The starting design is a 64-residue minibinder that lays its second helix across the N-terminal region of its target, NAD(P)H-dependent oxidoreductase subunit E from Candidatus Moranbacteria (possibly a single domain of it). All structures and outcomes here are model predictions, not experimental findings.

Target sequence: MVMKTTEKILLNYDPEKENLLPVLKEISSFFGFISEKNAQKIADYFSLSLSQIFETASFYDFLKVKNSPQIFIKICSGTVCATIGTRKIIKEIENKLKIKIGDDFNPRIKLETASCLGHCGEGPIVIVNGQVYKKVTVSSIHEILEKYV

Starting binder: SIKEIIKALIDINDELKKFRKEAFEGSANASDRRKFYKKNIEKFEFLVEAKSKLREELIELLDQ

In silico complex, binder last:
């Protein structure tokens, strides 16, 4: 059986806590993100929980963890952001992900608004799982979402 | 069915817990645990891939 790239990366490291970040970096670099499947493999190998993987990843901007049950999208809804096209961005997200803002029952995705995200001059602002995206356009939102679905 | 998928996921999680326990009980250090995973990589990959596939199926059903 051909060993998959994730397992090859893992087996180069002892499952010690100090090796967690190097593993996360290497996997994120190769795939562009850390999928839920790969996060689970890392967690099992290091004997950690998925929450611990997410906590570690949250400290580093280059570590994007794709979590199928917990894709959390926040969009700036302030008056300035509404003027510069935030409503169009919301519509694209809803269409691509088959959800509505304020979502009720999709266990993978939560889409909500926030009144101030601290980046007013660089809107539209979209935050996905803690990663901030600035000057979001209709075309760039599609690229952004593909990293998470 | 959703119930069957959940039961299978519970069983796989129990097997993964058992696998990790075997790795720790037979190992003096992290290097020994790495060697255990290397020797048993096929079983490890099978369990994680099966889990991932079942979770995708569950999410798909719940999204309906």
């Amino acid at each position: 059986m051909v060993m998959k790239t994730t397992e090859k990366i893992l087996l180069n490291y002892d499952p010690e806590k100090e090796n967690l970040l190097p593993v996360l970096k290497e996997i994120s670099s190769f795939f562009g993100f850390i999928s839920e499947k790969n996060a689970q493999k890392i967690a099992d190998y290091f004997s950690l929980s998925l929450s611990q993987i997410f906590e570690t990843a949250s400290f580093y901007d280059f570590l994007k963890v794709k979590n199928s049950p917990q894709i959390f999208i926040k969009i700036c809804s302030g008056t300035v952001c509404a003027t510069i096209g935030t409503r169009k961005i919301i519509k694209e997200i809803e269409n691509k992900l088959k959800i509505k803002i304020g979502d009720d029952f999709n266990p993978r995705i939560k889409l909500e608004t926030a009144s101030c995200l601290g980046h007013c001059g660089e809107g539209p602002i979209v935050i996905v799982n803690g990663q901030v995206y600035k000057k979001v356009t209709v075309s760039s939102i599609h690229e952004i979402l593909e990293k998470y679905v | 069915s959703i119930k069957e998928i959940i039961k299978a996921l519970i069983d796989i999680n129990d097997e993964l817990k058992k696998f990790r326990k075997e790795a720790f009980e037979g190992s003096a250090n992290a290097s020994d645990r790495r060697k255990f995973y290397k020797k048993n990589i096929e079983k490890f990959e099978f369990l994680v891939e099966a889990k991932s596939k079942l979770r995708e199926e569950l999410i798909e059903l719940l999204d309906q």

Along that helix, binder Arg34 pairs with target Asp14, Tyr37 rests on target Tyr45, and Glu49 meets target Lys4, Lys37 and Lys41. From the first helix, binder Arg20 reaches target Asp44. Each mutant is built on, and compared with, the best binder so far, called the template.

What happens with Phe44Trp/Ser52Asp, when binder Phe44 lies against target Asp44 and Ser52 against target Lys37?

Result: The mutant ranks better and becomes the template. Trp44 spreads over target Glu7, Leu10, Lys41 and Asp44, hydrogen-bonding to the last, while Asp52 forms a salt bridge with Lys37. The larger ring and the complementary charge may both contribute.

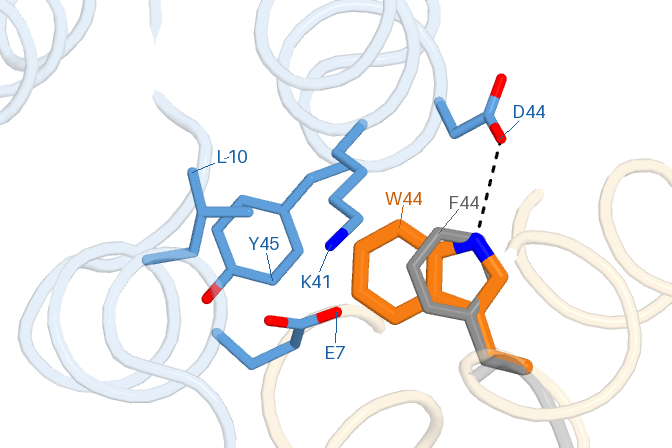
Phe44Trp beside target Glu7, Leu10, Lys41 and Asp44, with the old side chain gray, the new one orange and target residues blue. The close-ups each come from a single predicted structure, whose polar contacts are dashed; the text follows the consensus of the predictions, so the two can differ.

Binder Arg34 pairs with target Asp14, hydrogen-bonds to the Leu11 backbone and touches Asn12, Tyr13 and Tyr45. How does Arg34Glu fare?

Result: It ranks far worse, and no reliable binding mode emerges. The reversal probably turns attraction to Asp14 into repulsion.

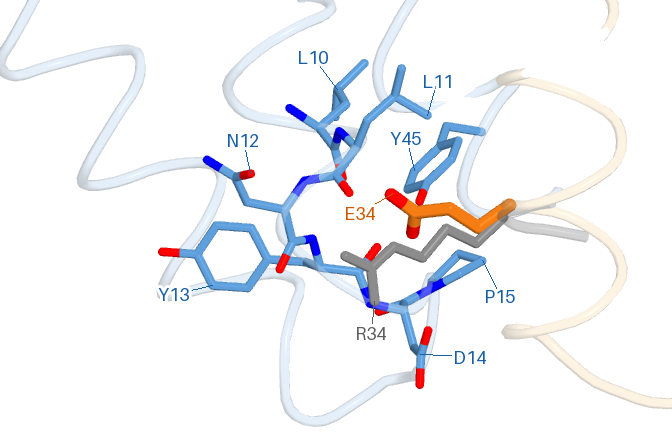
Arg34Glu with target Leu11, Asp14 and Tyr45.

What about Glu49Gln/Lys51Asn, given that binder Glu49 forms salt bridges with target Lys4, Lys37 and Lys41, and Lys51 with target Asp104?

Result: This mutant is inferior by the score. Gln49 keeps only a hydrogen bond to Lys37, and Asn51 finds no lasting partner. Losing either charge could be responsible.

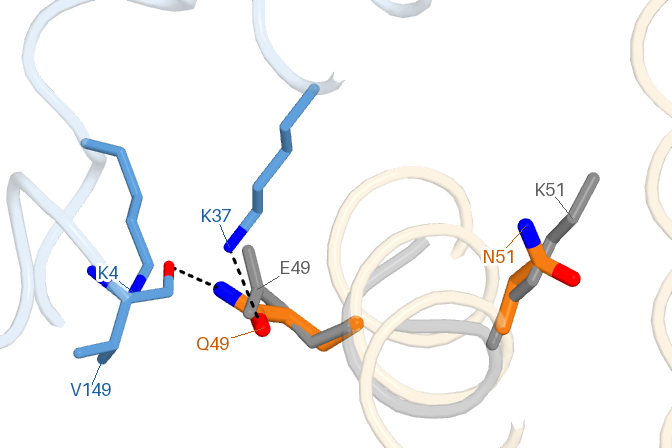
Glu49Gln/Lys51Asn with target Lys4 and Lys37.

Binder Phe24 touches target Ser47, and Ile41 sits against target Glu7 and Leu11. What does Phe24Trp/Ile41Tyr do?

Result: The pair ranks worse. Trp24 still meets Ser47, but Tyr41 leaves Glu7 and Leu11 for target Met3 and the Met1 backbone. Giving up the compact contact with Leu11 may be the cost, though neither edit is tested alone.

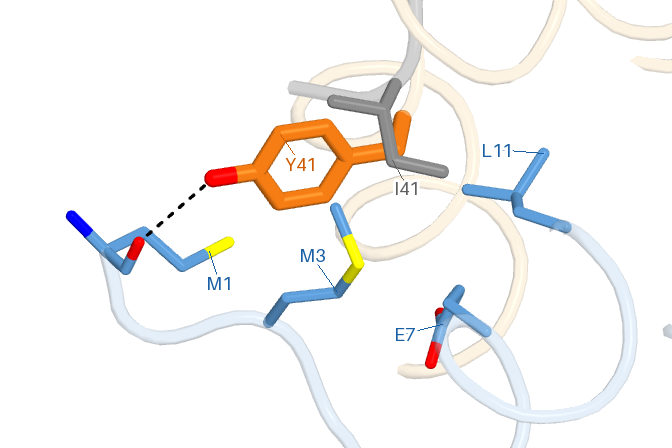
Ile41Tyr with target Met1, Met3, Glu7 and Leu11.

How does Ser31Trp/Asp63Asn compare, where binder Ser31 grazes target Asp14 and Asp63 pairs with target Arg108?

Result: By the score, it is inferior. Trp31 makes no more contact than serine did, Asn63 lets go of Arg108, and binder Glu49 loses target Lys4. The lost charge pairs are a plausible cause.

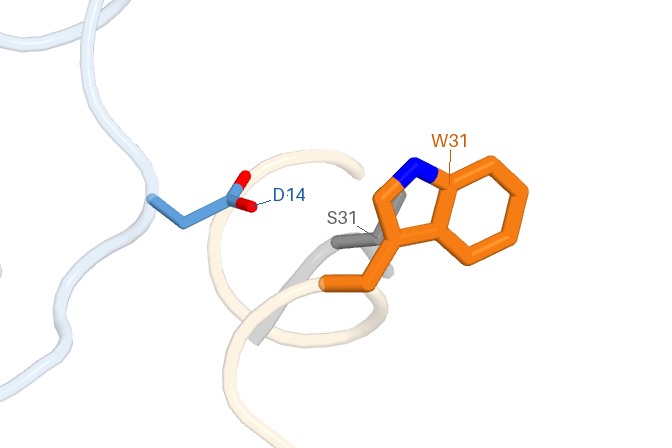
Ser31Trp near target Asp14.

Binder Trp44 covers target Glu7, Leu10, Lys41 and Asp44, while Glu49 reaches the target's lysine cluster. What follows from Trp44Phe/Glu49Asp?

Result: The mutant ranks far worse and cannot be placed with confidence. Phenylalanine lacks the indole's hydrogen-bond donor, and aspartate may fall short of the lysines. The starting design docks with Phe44, so that edit alone is unlikely to explain everything.

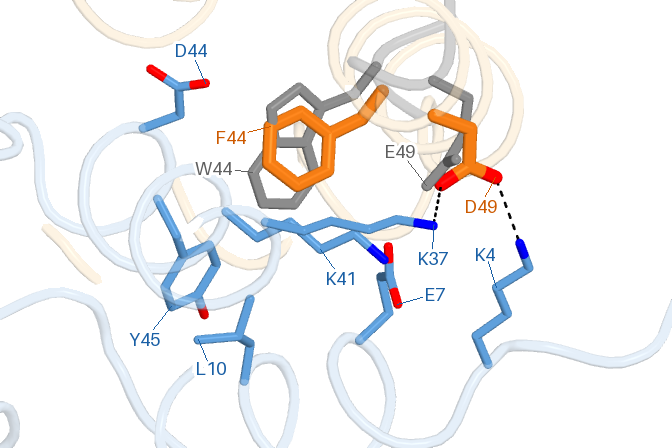
Trp44Phe/Glu49Asp with target Lys4, Leu10, Lys37, Lys41 and Asp44.

What does Arg34Leu do at the binder position that engages target Asp14, Leu11 and Tyr45?

Result: It is inferior by the score. Leu34 still touches Leu11 and Tyr45 but loses the salt bridge and the backbone hydrogen bond, suggesting that hydrophobic contact is only part of arginine's job.

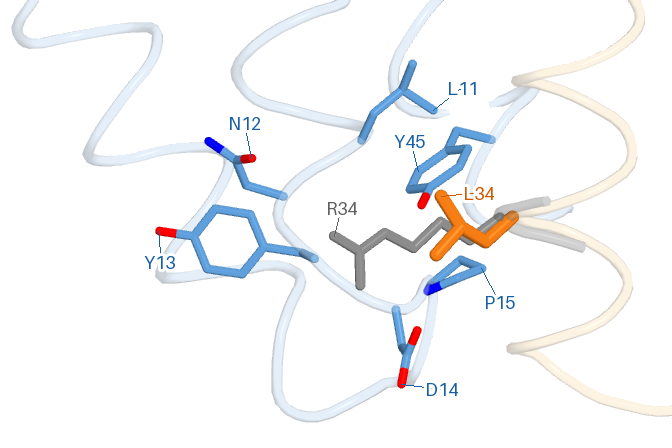
Arg34Leu with target Leu11, Asp14 and Tyr45.

How does Phe24Met/Arg34Gln fare, changing the binder residues that meet target Ser47 and Asp14, respectively?

Result: The mutant ranks worse. Met24 only brushes Ser47. Gln34 hydrogen-bonds to target Tyr45 and the backbones of Leu11 and Tyr13, yet has no salt bridge to Asp14. Neutral hydrogen bonds seem not to replace the charge, although Met24 may share the blame.

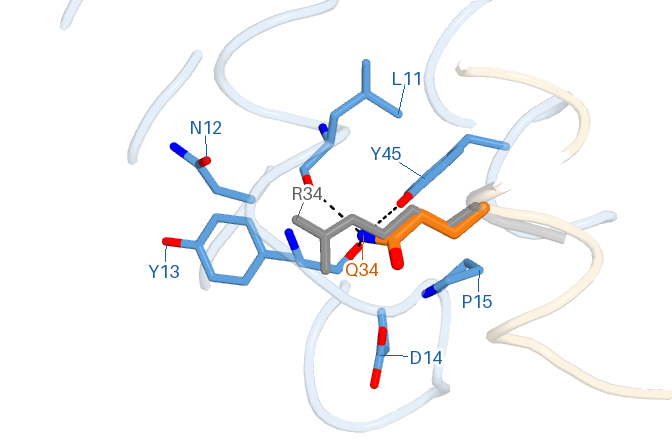
Arg34Gln with target Leu11, Tyr13, Asp14 and Tyr45.

Binder Ser31 sits at the fringe of target Asp14, and Arg34 pairs with it. What comes of Ser31Ile/Arg34Trp?

Result: This combination is far inferior by the score, and its position on the target is uncertain. The positive charge is gone again, and two bulky hydrophobic groups may crowd this polar loop.

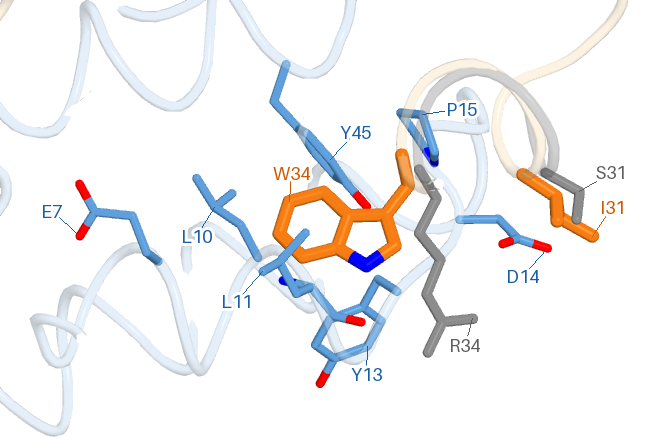
Ser31Ile/Arg34Trp with target Leu11, Asp14, Pro15 and Tyr45.

What is the effect of Ile10Ser/Asp52Asn, when binder Ile10 leans on target Phe105 and Asp52 pairs with target Lys37?

Result: It ranks worse. Ser10 hardly reaches Phe105, and Asn52 touches Lys37 without a salt bridge. Either loss could matter, and serine may also weaken the binder's first helix.

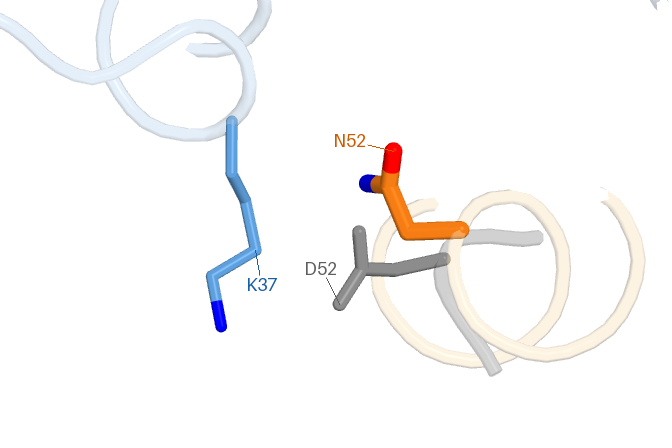
Asp52Asn beside target Lys37.

Binder Lys38 lies against target Leu11, and Glu42 against target Met1. How does Lys38Glu/Glu42Tyr compare?

Result: The mutant is superior by the score and takes over as the template. Both new residues keep the same partners, so the contacts do not explain the gain. An aromatic ring may simply suit methionine better than a carboxylate does.

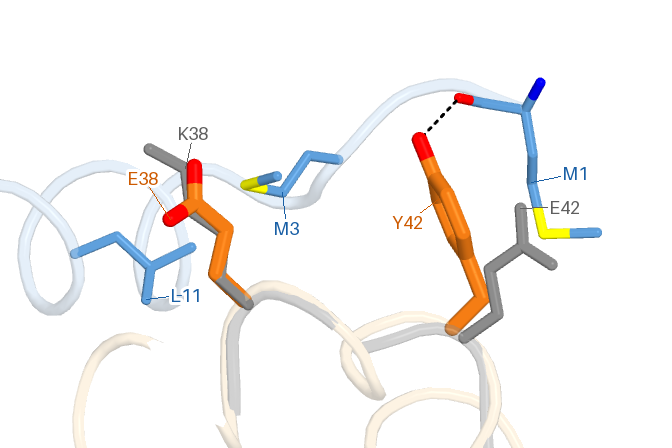
Lys38Glu/Glu42Tyr with target Met1, Met3 and Leu11.

What happens with Arg20Glu/Lys51Ala, given that binder Arg20 forms a salt bridge with target Asp44, and Lys51 with target Asp104?

Result: It ranks far worse, with no dependable docked structure. Both salt bridges become impossible, and Glu20 would probably repel Asp44.

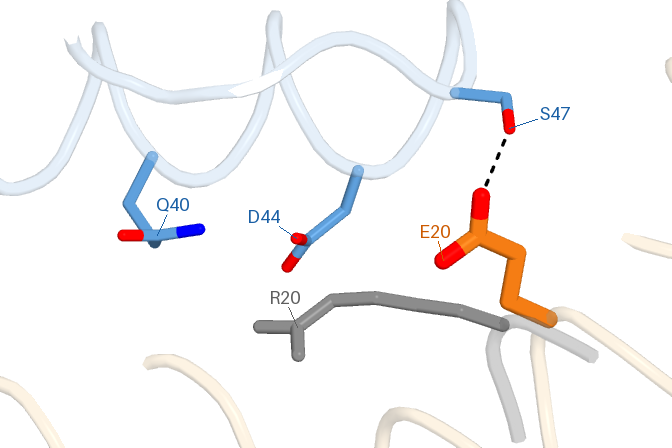
Arg20Glu with target Gln40, Asp44 and Ser47.

Binder Tyr37 rests on target Asp44 and Tyr45 and hydrogen-bonds to the Asp44 backbone, while Val48 touches target Lys37 and Lys41. What does Tyr37Asn/Val48Gln do?

Result: The score marks it as far inferior, and the model settles on no convincing complex. Asparagine probably cannot match tyrosine's reach or surface, but the contribution of Gln48 cannot be separated.

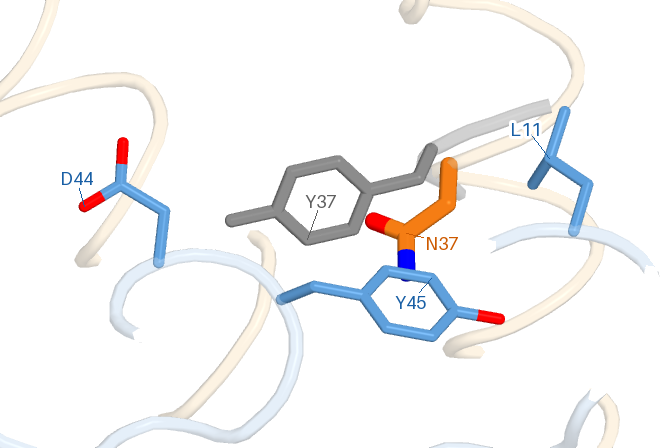
Tyr37Asn with target Leu11, Asp44 and Tyr45.

Binder Leu58 only skims target Phe105. How does Leu58Met fare?

Result: It ranks about the same, and the template keeps leucine. Met58 is just as marginal a contact, as might be expected of a similar side chain at the interface's edge.

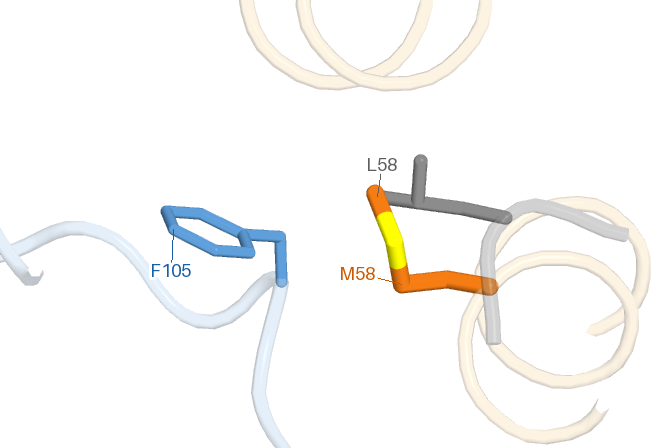
Leu58Met near target Phe105.

What about Tyr37Ser, a single edit to the binder residue lying on target Asp44 and Tyr45?

Result: The mutant ranks far worse and has no well-defined placement. This isolates the importance of Tyr37. Serine keeps a hydroxyl, but presumably needs the ring to cover Tyr45 and carry that hydroxyl to the target backbone.

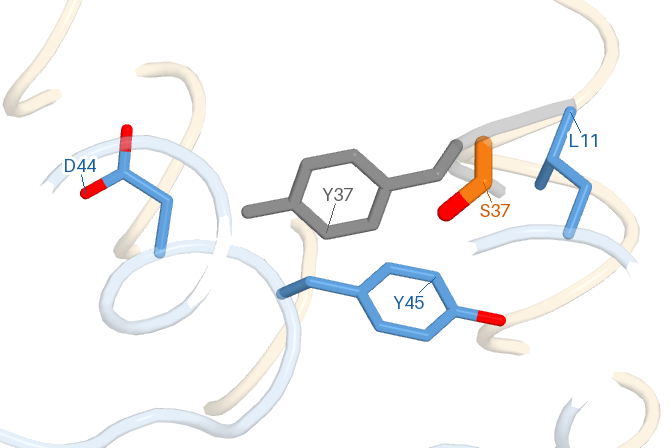
Tyr37Ser with target Leu11, Asp44 and Tyr45.

Binder Glu45 touches target Lys4 and sits close to target Glu7. What follows from Glu45Ser?

Result: This edit ranks better and is carried into the template. Ser45 hydrogen-bonds to Glu7, and binder Glu49 regains contact with Lys4. Replacing a repelling carboxylate with a small hydrogen-bond donor is the likely benefit.

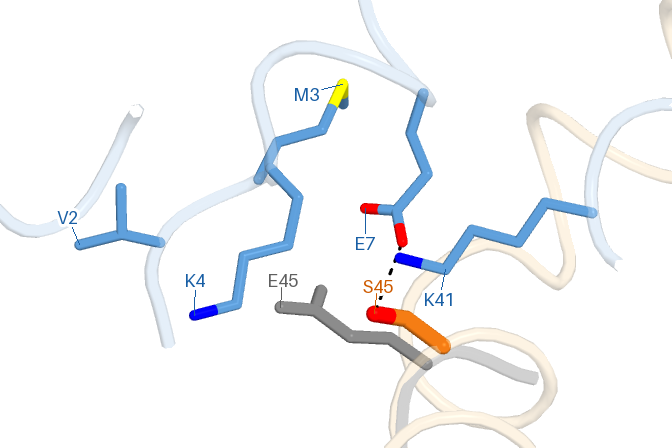
Glu45Ser with target Lys4, Glu7 and Lys41.

Binder Ser45 hydrogen-bonds to target Glu7. How does Ser45Tyr compare?

Result: It is far inferior by the score. Tyr45 of the binder lies against target Lys4, the bond to Glu7 disappears, and binder Glu49 loses Lys4. Being neutral is evidently not enough, and the long side chain probably overshoots Glu7.

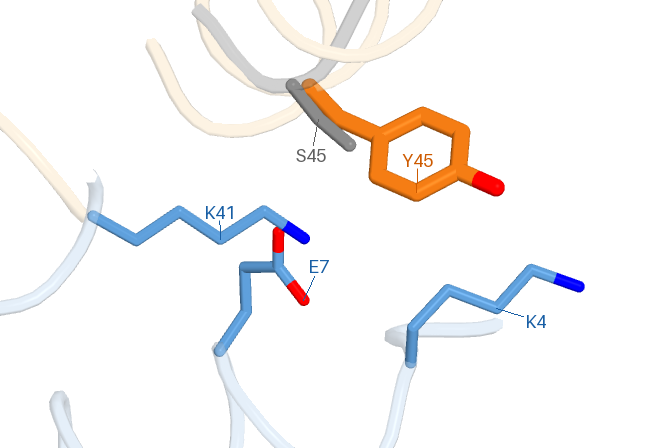
Ser45Tyr with target Lys4, Glu7 and Lys41.

The best design overall carries Lys38Glu/Glu42Tyr/Phe44Trp/Glu45Ser/Ser52Asp. It ranks far better than the start, and its interface is predicted with confidence.

Final binder: SIKEIIKALIDINDELKKFRKEAFEGSANASDRRKFYEKNIYKWSFLVEAKDKLREELIELLDQ

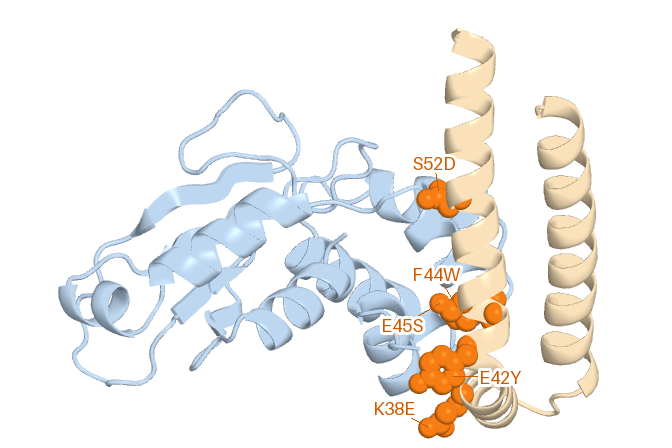
The whole final complex, with the target pale blue, the binder pale orange and side chains that differ from the start as orange spheres.

For this target, the predictions favor three binder features supported by single edits: arginine at 34 against target Asp14, tyrosine at 37 reaching target Tyr45 and the Asp44 backbone, and a small hydrogen-bond donor at 45 facing target Glu7.

On the weaker evidence of paired edits, they favor tryptophan at binder position 44 over target Leu10, Lys41 and Asp44, isoleucine at 41 against target Leu11, and arginine at 20 opposite target Asp44. Glutamate at 49 and aspartate at 52 suit the target's lysine cluster, and Glu38 and Tyr42 help as a pair.

The predictions disfavor acids opposite the target's acids, removal of the charge at binder position 34, a short side chain at 37 and bulk at 45.